The target was subunit O of the NAD(P)H-quinone oxidoreductase from Prochlorococcus marinus. The site comprised a helix, the acidic loop that follows it, and neighbouring strands bearing aromatic side chains.

Target sequence: MTDSIPKKPFKKGSLVFVDRENYIKSIEALASDDDLPNYVFEGPGEILSVKDEYAQVRWRRPVPDVWLKLDQLKEYTQ

Starting antibody Fv: VH: QVQLVQSGAEVKKPGASVKVSCKAFGYGTNGLAIHWVRQAPGQGLEWVGWIKLSNGVTNYAQKFQGRVTMTRDTSISTAYMELSRLRSDDTAVYYCARLNFWVRGFDIWGQGTMVTVSS VL: DIQMTQSPSSVSASVGDRVTIACRASESVSPPLNWYQQRPGKAPQLLIYAASSLHSGVPSRFSGSGSGTDFTLTINSLQPEDFATYYCQQVFSLPFTFGGGTKLEIK

Predicted complex (target, then binder):
Amino acid sequence: MTDSIPKKPFKKGSLVFVDRENYIKSIEALASDDDLPNYVFEGPGEILSVKDEYAQVRWRRPVPDVWLKLDQLKEYTQ
Amino acid sequence: QVQLVQSGAEVKKPGASVKVSCKAFGYGTNGLAIHWVRQAPGQGLEWVGWIKLSNGVTNYAQKFQGRVTMTRDTSISTAYMELSRLRSDDTAVYYCARLNFWVRGFDIWGQGTMVTVSS
Amino acid sequence: DIQMTQSPSSVSASVGDRVTIACRASESVSPPLNWYQQRPGKAPQLLIYAASSLHSGVPSRFSGSGSGTDFTLTINSLQPEDFATYYCQQVFSLPFTFGGGTKLEIK
């Protein structure tokens, strides 16, 4: 059996946070408000759905669920 | 809550330039990306470009490259769009709008500025 | 540039009708696809974002669906205030482009 664990793909239930370095360079960041709260970059956010190159992420705050590109997310580890 | 208020209507001759302002109210120090969208009479919506207020970074639709300049004055939370070498087909209402991160959509719009280009 | 094609360009309907408006993208734009309502003489207002999410304050008779290249806006039980022009918009890639609009008129 292979003895390495590949990085698992994000799926419903995955805990994530936004990678600040990748996000600030993106079209999404440049074209949008840049006044994001720290908890977006700290995590956790929970993936509710994955479509194409996007995941819908729920934060533990009273804010809308937001679609974020998968390449801007990192796995949250407690 | 953020509100966007634009400068008043303009009448220009072909070949002139116009500069439209969009002032943000109720917002803190910065952070808005102000987009410009125009609508010719009886026509649909056309995206022109954006400027990020915090750092002045711009992106223009290719159609307007070379004729549009977007600037900002962060001391008064105001974005400007200047369109040069005006033609009659630049006659339109010019809207500013902010792109909301959470919804990824234009959830707040200015009231629009009518720019009329006629000889 | 991603072309956004709306159909029909206009539709006549009566109060209480169910109306469906289509939007097709020339390439995949899922999920950041928005719908706007524009009443005569007013700025557009955000109606639906991310293809199917209702913006705050929008009545539940509005719904959006679709993914990839094909999207629809549905109005169940049309009300008098719904007679307006509707635009889809992709915010997937630059330049951000709008559909040509669908004018909803009273029959």
């Amino acid at each position: 059996m292979t003895d390495s664990i590949p990085k698992k793909p994000f799926k419903k239930g995955s805990l994530v946070f936004v990678d600040r370095e990748n996000y600030i360079k993106s079209i999404e960041a440049l074209a949008s408000d840049d006044d994001l709260p720290n908890y977006v970059f700290e995590g956790p956010g929970e993936i509710l759905s994955v479509k194409d190159e996007y995941a819908q992420v729920r934060w533990r705050r009273p804010v809308p669920d937001v679609w974020l590109k998968l390449d801007q997310l990192k796995e949250y580890t407690q | 809550q953020v509100q966007l208020v634009q400068s008043g209507a303009e009448v220009k001759k072909p070949g002139a330039s116009v500069k439209v302002s969009c002032k943000a109210f109720g917002y803190g120090t910065n952070g808005l990306a102000i987009h410009w969208v125009r609508q010719a009479p009886g026509q649909g919506l056309e995206w022109v470009g954006w400027i990020k207020l915090s750092n002045g970074v711009t992106n223009y639709a290719q159609k307007f490259q070379g004729r549009v300049t977007m600037t900002r004055d962060t001391s008064i939370s105001t974005a400007y769009m200047e369109l040069s070498r005006l033609r009659s087909d630049d006659t339109a209402v010019y809207y500013c709008a902010r792109l909301n991160f959470w919804v990824r959509g234009f959830d707040i719009w200015g009231q629009g500025t009518m720019v009329t280009v006629s000889s | 540039d991603i072309q956004m094609t709306q159909s029909p360009s206009s539709v006549s309907a009566s109060v209480g009708d169910r109306v469906t408006i289509a939007c097709r993208a020339s390439e995949s734009v899922s999920p950041p696809l928005n719908w706007y309502q524009q009443r005569p003489g007013k700025a557009p207002q955000l109606l639906i974002y991310a293809a199917s999410s209702l913006h705050s304050g929008v009545p539940s008779r509005f719904s959006g669906s679709g993914s990839g290249t094909d999207f629809t806006l549905t109005i169940n039980s049309l009300q008098p205030e719904d007679f307006a022009t509707y635009y889809c918009q992709q915010v997937f890639s630059l330049p951000f482009t709008f559909g040509g609009g669908t004018k909803l008129e009273i029959k």

All structures and effects were computed, and none was confirmed by experiment. Numbering is sequential along each chain. Binder residues are marked VH or VL, and unmarked residues belong to the target.

In the first step, the predicted binding call for VH A33N + VH N100T + VL P31V + VL P32K was a gain. In CDR-H1, VH Asn33 kept the alanine's packing against Ala31 and Ser32 and added hydrogen bonds to the backbone of Leu30 and Ala31. In CDR-H3, VH Thr100 rested against Asp33, which the asparagine had only grazed. In CDR-L1, VL Val31 kept Trp67 and exchanged Tyr54 for Lys51, while VL Lys32 stayed on Tyr54. Salt bridges from VH Arg98 to Asp33 and VH Arg104 to Glu28 were lost. This step could not apportion credit, and all four mutations were carried forward.

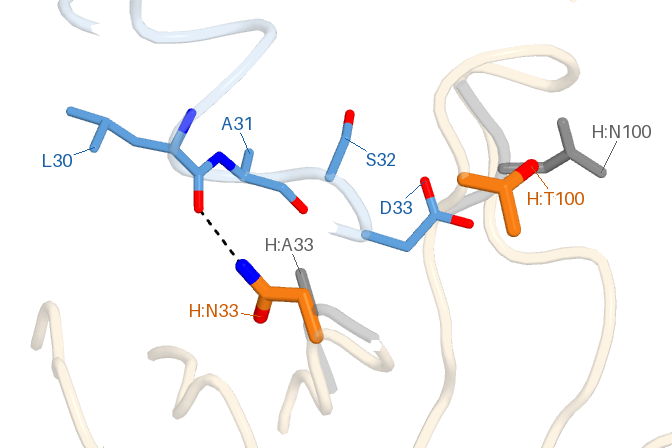
VH A33N + VH N100T beside Leu30, Ala31, Ser32 and Asp33, with old side chains gray, new ones orange and target residues blue. These views use one predicted model apiece and draw its polar contacts as dashes; a bond that most other predictions lack is treated as absent in the text.

Under VL S53T, the modelled interface became slightly stronger. This CDR-L2 serine had made no lasting contact, whereas threonine just reached Trp67, perhaps through its extra methyl group. The mutation was kept.

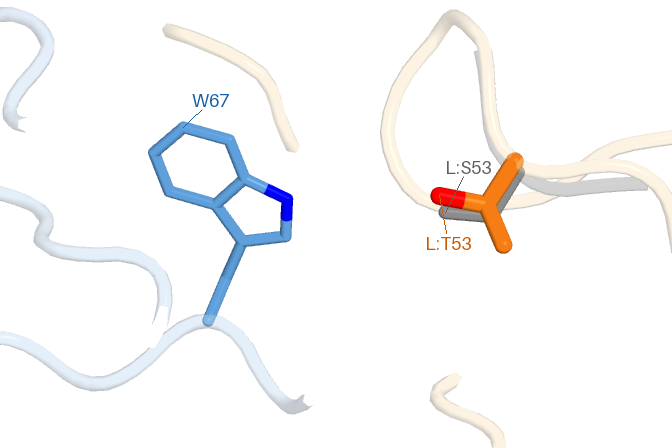
VL S53T beside Trp67.

When VH T100N was present, the binder's predicted hold loosened greatly. Restoring the asparagine removed the packing against Asp33, and neighbouring VH Phe101 lost its backbone hydrogen bond to that residue. The return of the VH Arg98 salt bridge did not compensate. The β-branched threonine may have held CDR-H3 in a shape suited to the acidic loop, and it was retained.

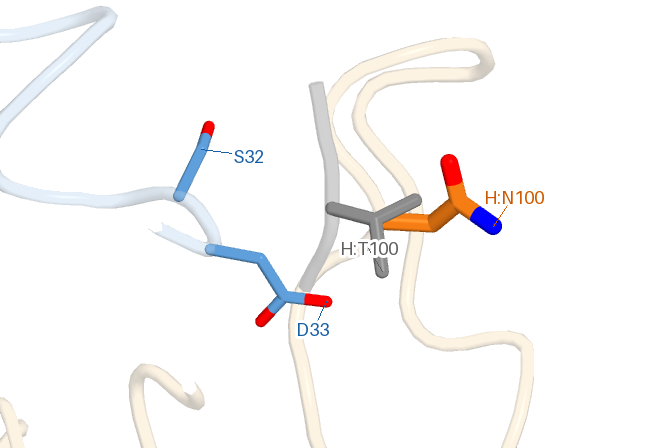
VH T100N beside Ser32 and Asp33.

Our model estimated that VH L99G + VH T100N + VL K32P + VL T53S diminished binding. VH Gly99 kept the backbone hydrogen bond with Asp33 but lacked the leucine's packing against Ser32, and VH Asn100 only brushed both residues. VL Pro32 still met Tyr54, while VL Ser53 fell short of Trp67. Given the preceding step, loss of VH Thr100 was a plausible contributor. The set was discarded.

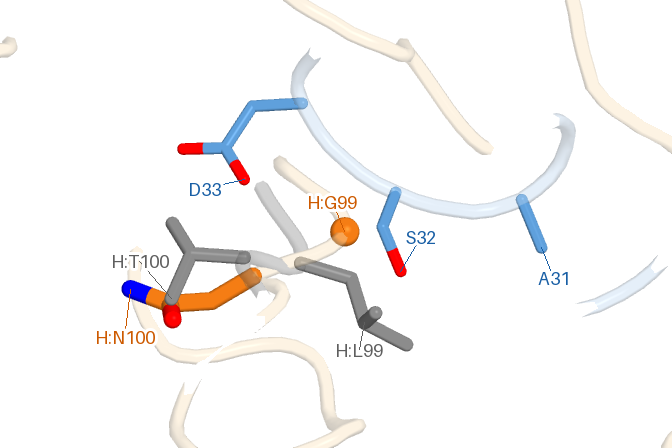
VH L99G + VH T100N beside Ala31, Ser32 and Asp33.

Carrying VL S30T, the antibody was predicted to bind more weakly than the best design so far. The CDR-L1 serine had hydrogen-bonded to Asp52 and lain against Tyr54, and threonine kept only the latter contact. Nearby, VL Val31 left Trp67 and VL Phe92 left Tyr54, although VL Thr53 and VL Ser67 gained hydrogen bonds. The added branch may have shifted how VL sat on the target. Serine stayed.

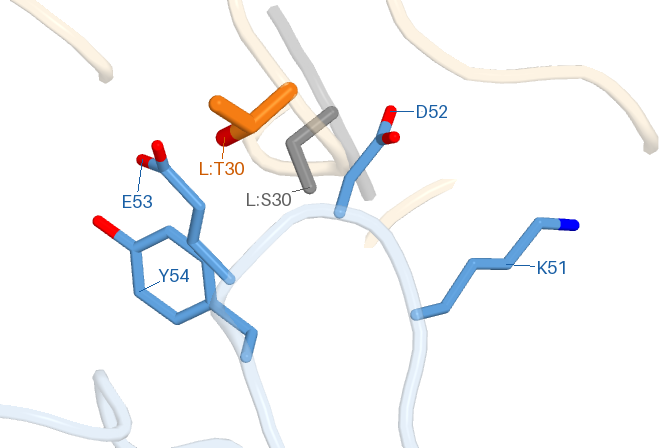
VL S30T beside Lys51, Asp52, Glu53 and Tyr54.

With VL F92D in place, computed binding was about the same as for the best design so far. The CDR-L3 phenylalanine had leaned on Tyr54, whereas aspartate only skimmed Tyr54 and Ile27. VL Lys32 gained a hydrogen bond to Tyr54, so the ring's contribution seemed small or replaceable. The mutation was not adopted.

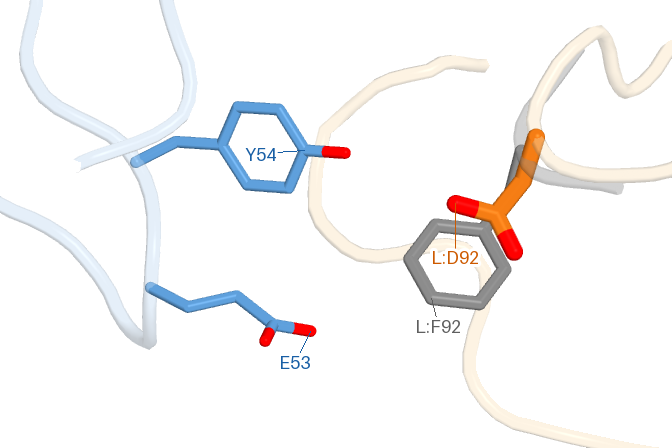
VL F92D beside Glu53 and Tyr54.

The predicted binding call for VH W102L was a loss. The CDR-H3 tryptophan had spanned a hydrophobic patch formed by Pro37, Tyr39, Val40, Trp59 and Val63. Leucine reached only Pro64, and VH Phe101 lost its contacts with Asp33 and Leu36. Leucine was probably too small to cover this surface despite being hydrophobic, and tryptophan remained.

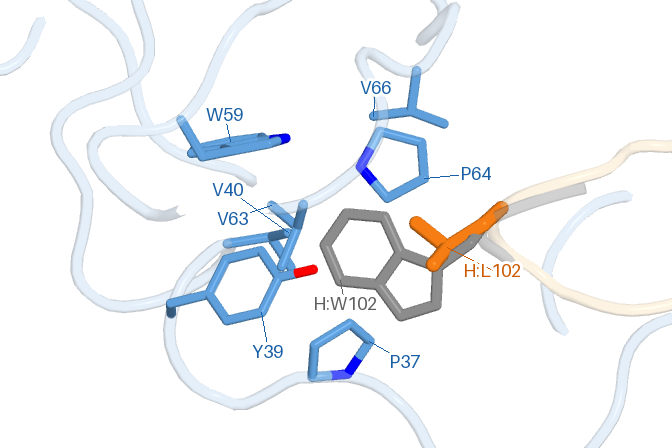
VH W102L beside Pro37, Tyr39, Val40, Trp59, Val63, Pro64 and Val66.

Under VL S30K, the modelled interface became neither stronger nor weaker. Lysine replaced the serine's hydrogen bond with salt bridges to Asp52 and Glu53 and still touched Tyr54. Charge pairs at a protein surface often barely repay the cost of shedding water, which might explain the lack of benefit. It was set aside.

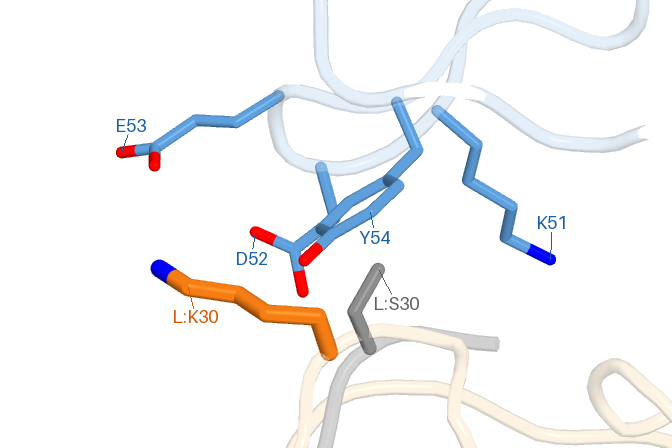
VL S30K beside Lys51, Asp52, Glu53 and Tyr54.

When VH L53I + VH N55S + VH W102F + VL S30T were present, the predicted hold was essentially unchanged. Neither CDR-H2 position, VH 53 or VH 55, engaged the target steadily before or after. VH Phe102 covered most of the tryptophan's patch, giving up Trp59 and adding Pro64 and Val66, which suggested that another aromatic ring could serve. VL Thr30 again lacked the Asp52 hydrogen bond, and the contacts did not explain why its earlier penalty was absent. None of these mutations was kept.

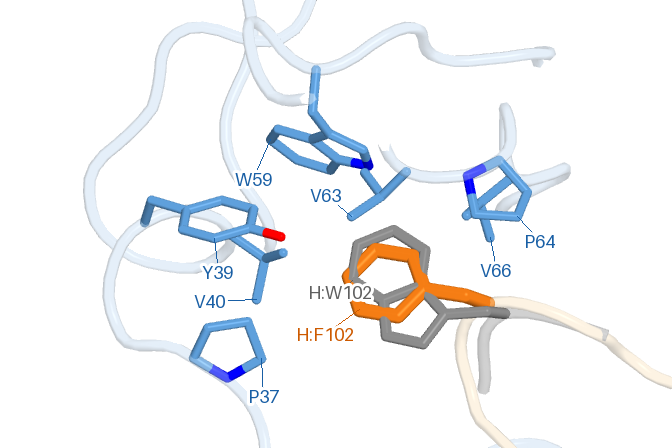
VH W102F beside Pro37, Tyr39, Val40, Trp59, Val63, Pro64 and Val66.

Our model estimated that VH L32R + VH N33A + VL S30T + VL K32F did not appreciably change binding. VH Ala33 lost the asparagine's hydrogen bonds to the helix backbone, and VL Thr30 lost the bond to Asp52. However, VH Arg32 formed a salt bridge with Asp33, which leucine had scarcely reached, and VL Phe32 met Trp67 as well as Tyr54. Gains and losses may have cancelled, and the set was dropped.

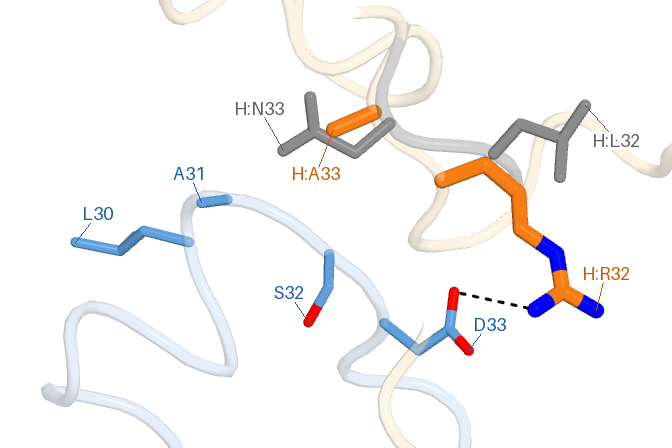
VH N33A + VH L32R beside Leu30, Ala31, Ser32 and Asp33.

Carrying VH L99H, the antibody was expected to bind slightly more weakly than the best design so far. Where leucine had packed against Ser32, histidine hydrogen-bonded to Ser32 and the Ala31 backbone, preserving the main-chain bond with Asp33. Further along CDR-H3, however, VH Trp102 lost Tyr39 and Val40. The polar contacts may have come at the expense of hydrophobic packing, and leucine was retained.

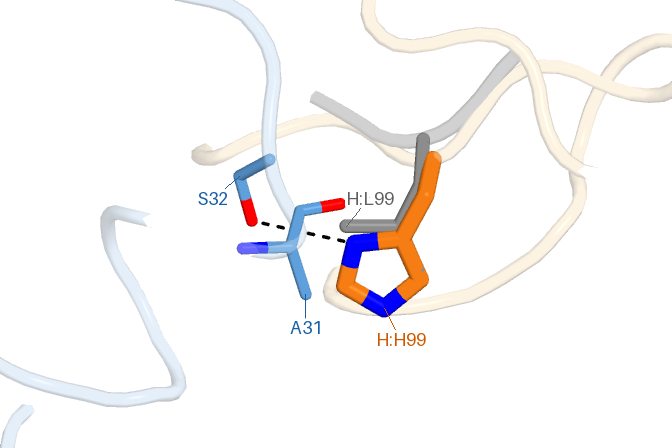
VH L99H beside Ala31 and Ser32.

With VH S54Y in place, predicted binding roughly matched that of the best design so far. The CDR-H2 serine's hydrogen bond to Asp34 gave way to a glancing contact from tyrosine, implying that this bond contributed little. The mutation was not carried forward.

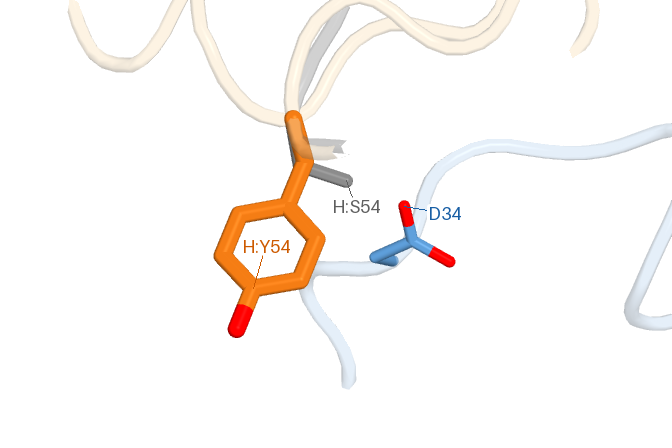
VH S54Y beside Asp34.

The computed binding call for VH W50I was no real change. Isoleucine at this CDR-H2 position lost Ile27 but still lay against Leu30 and Ala31, while VL Phe96 picked up Ile27. A smaller hydrophobic residue thus seemed adequate on the helix, though tryptophan stayed in the design.

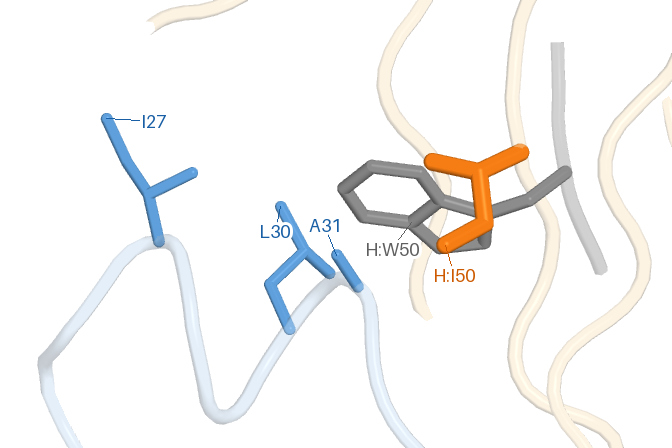
VH W50I beside Ile27, Leu30 and Ala31.

Under VL A50Y, the modelled interface stayed at about the same strength. The CDR-L2 alanine had touched Trp67, and tyrosine extended to Tyr54 as well. Meanwhile VL Val31 lost Trp67 and VL Phe92 lost Tyr54, so the larger ring may merely have taken over its neighbours' contacts. Alanine was kept.

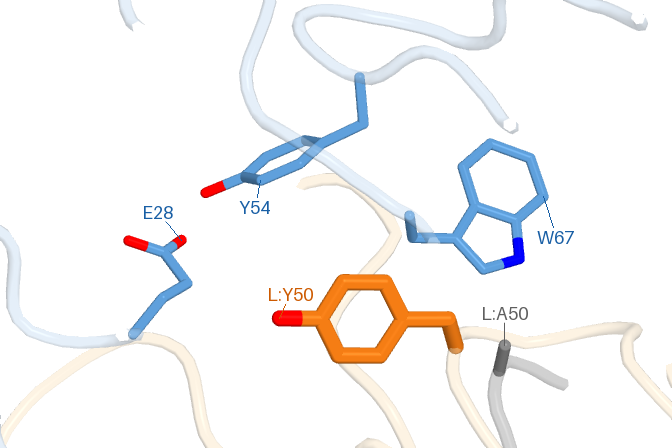
VL A50Y beside Glu28, Tyr54 and Trp67.

When VH N33H + VH L99Q + VH W102L + VL L94F were present, the predicted hold loosened greatly. The replaced residues had engaged the helix backbone, Ser32 and Asp33, the hydrophobic patch, and Ile27, respectively. The mutant could not be placed reliably on the target, so its contacts offered no explanation. VH W102L had been unfavourable alone, but its share here was unknown. The set was rejected.

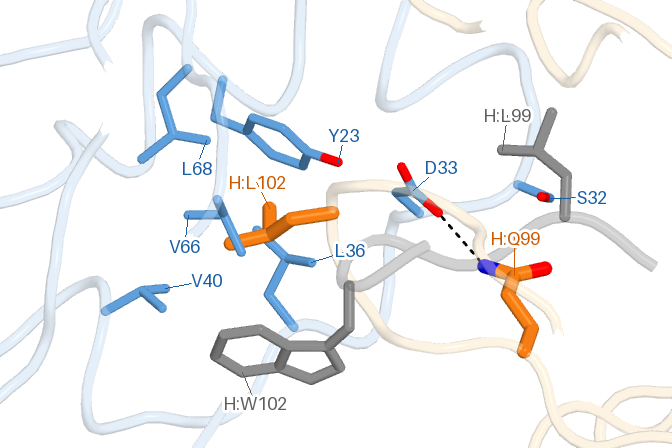
VH W102L + VH L99Q with Tyr23, Ser32, Asp33, Leu36, Val40, Val66 and Leu68.

Our model estimated that VH R104P boosted binding slightly. The CDR-H3 arginine had rested against Glu28, whereas proline made no consistent target contact. Elsewhere, VL Phe96 gained packing against Ile27, but that had also occurred in steps without benefit. Proline might have stiffened the loop, although the contacts did not establish a cause. The mutation was kept.

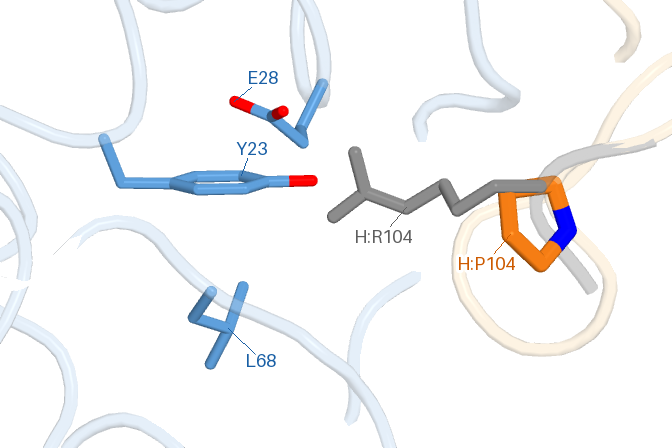
VH R104P with Tyr23, Glu28 and Leu68.

The best design overall carried VH A33N + VH N100T + VH R104P + VL P31V + VL P32K + VL S53T. It was predicted to bind far better than the starting antibody, and its interface was modelled with confidence.

Final sequence: VH: QVQLVQSGAEVKKPGASVKVSCKAFGYGTNGLNIHWVRQAPGQGLEWVGWIKLSNGVTNYAQKFQGRVTMTRDTSISTAYMELSRLRSDDTAVYYCARLTFWVPGFDIWGQGTMVTVSS VL: DIQMTQSPSSVSASVGDRVTIACRASESVSVKLNWYQQRPGKAPQLLIYAASTLHSGVPSRFSGSGSGTDFTLTINSLQPEDFATYYCQQVFSLPFTFGGGTKLEIK

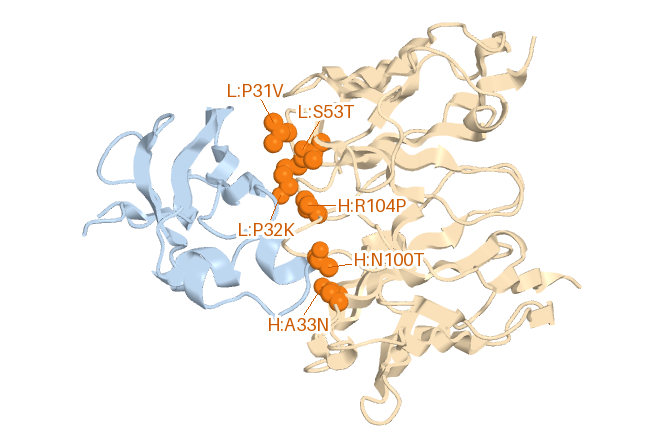
The final complex, with the target pale blue, the binder pale orange and side chains that differ from the start shown as orange spheres.

For this target, the predictions favoured a binder anchored through CDR-H3. The clearest preference was for threonine over asparagine at VH 100, against Asp33. A broad aromatic side chain suited VH 102 on the hydrophobic patch, next to VH Phe101, which lay against Tyr23, Leu36, Val66 and Leu68 but was never varied. Leucine was mildly favoured at VH 99, as was proline at VH 104. Along the helix, either hydrophobic residue tried at VH 50 served, while VH Asn33, VH His35 and VH Lys52 hydrogen-bonded to the target backbone, although their individual worth was not isolated. VL covered Tyr54 and Trp67, with a slight preference for threonine at VL 53 and room for serine or lysine at VL 30.

The predictions argued against asparagine at VH 100, leucine at VH 102, threonine as a lone change at VL 30 and, more mildly, histidine at VH 99. Extra salt bridges from VL 30 and larger rings at VL 50 or VH 54 brought no predicted gain, so preserving the fit of CDR-H3 appeared to matter more than adding contacts around it.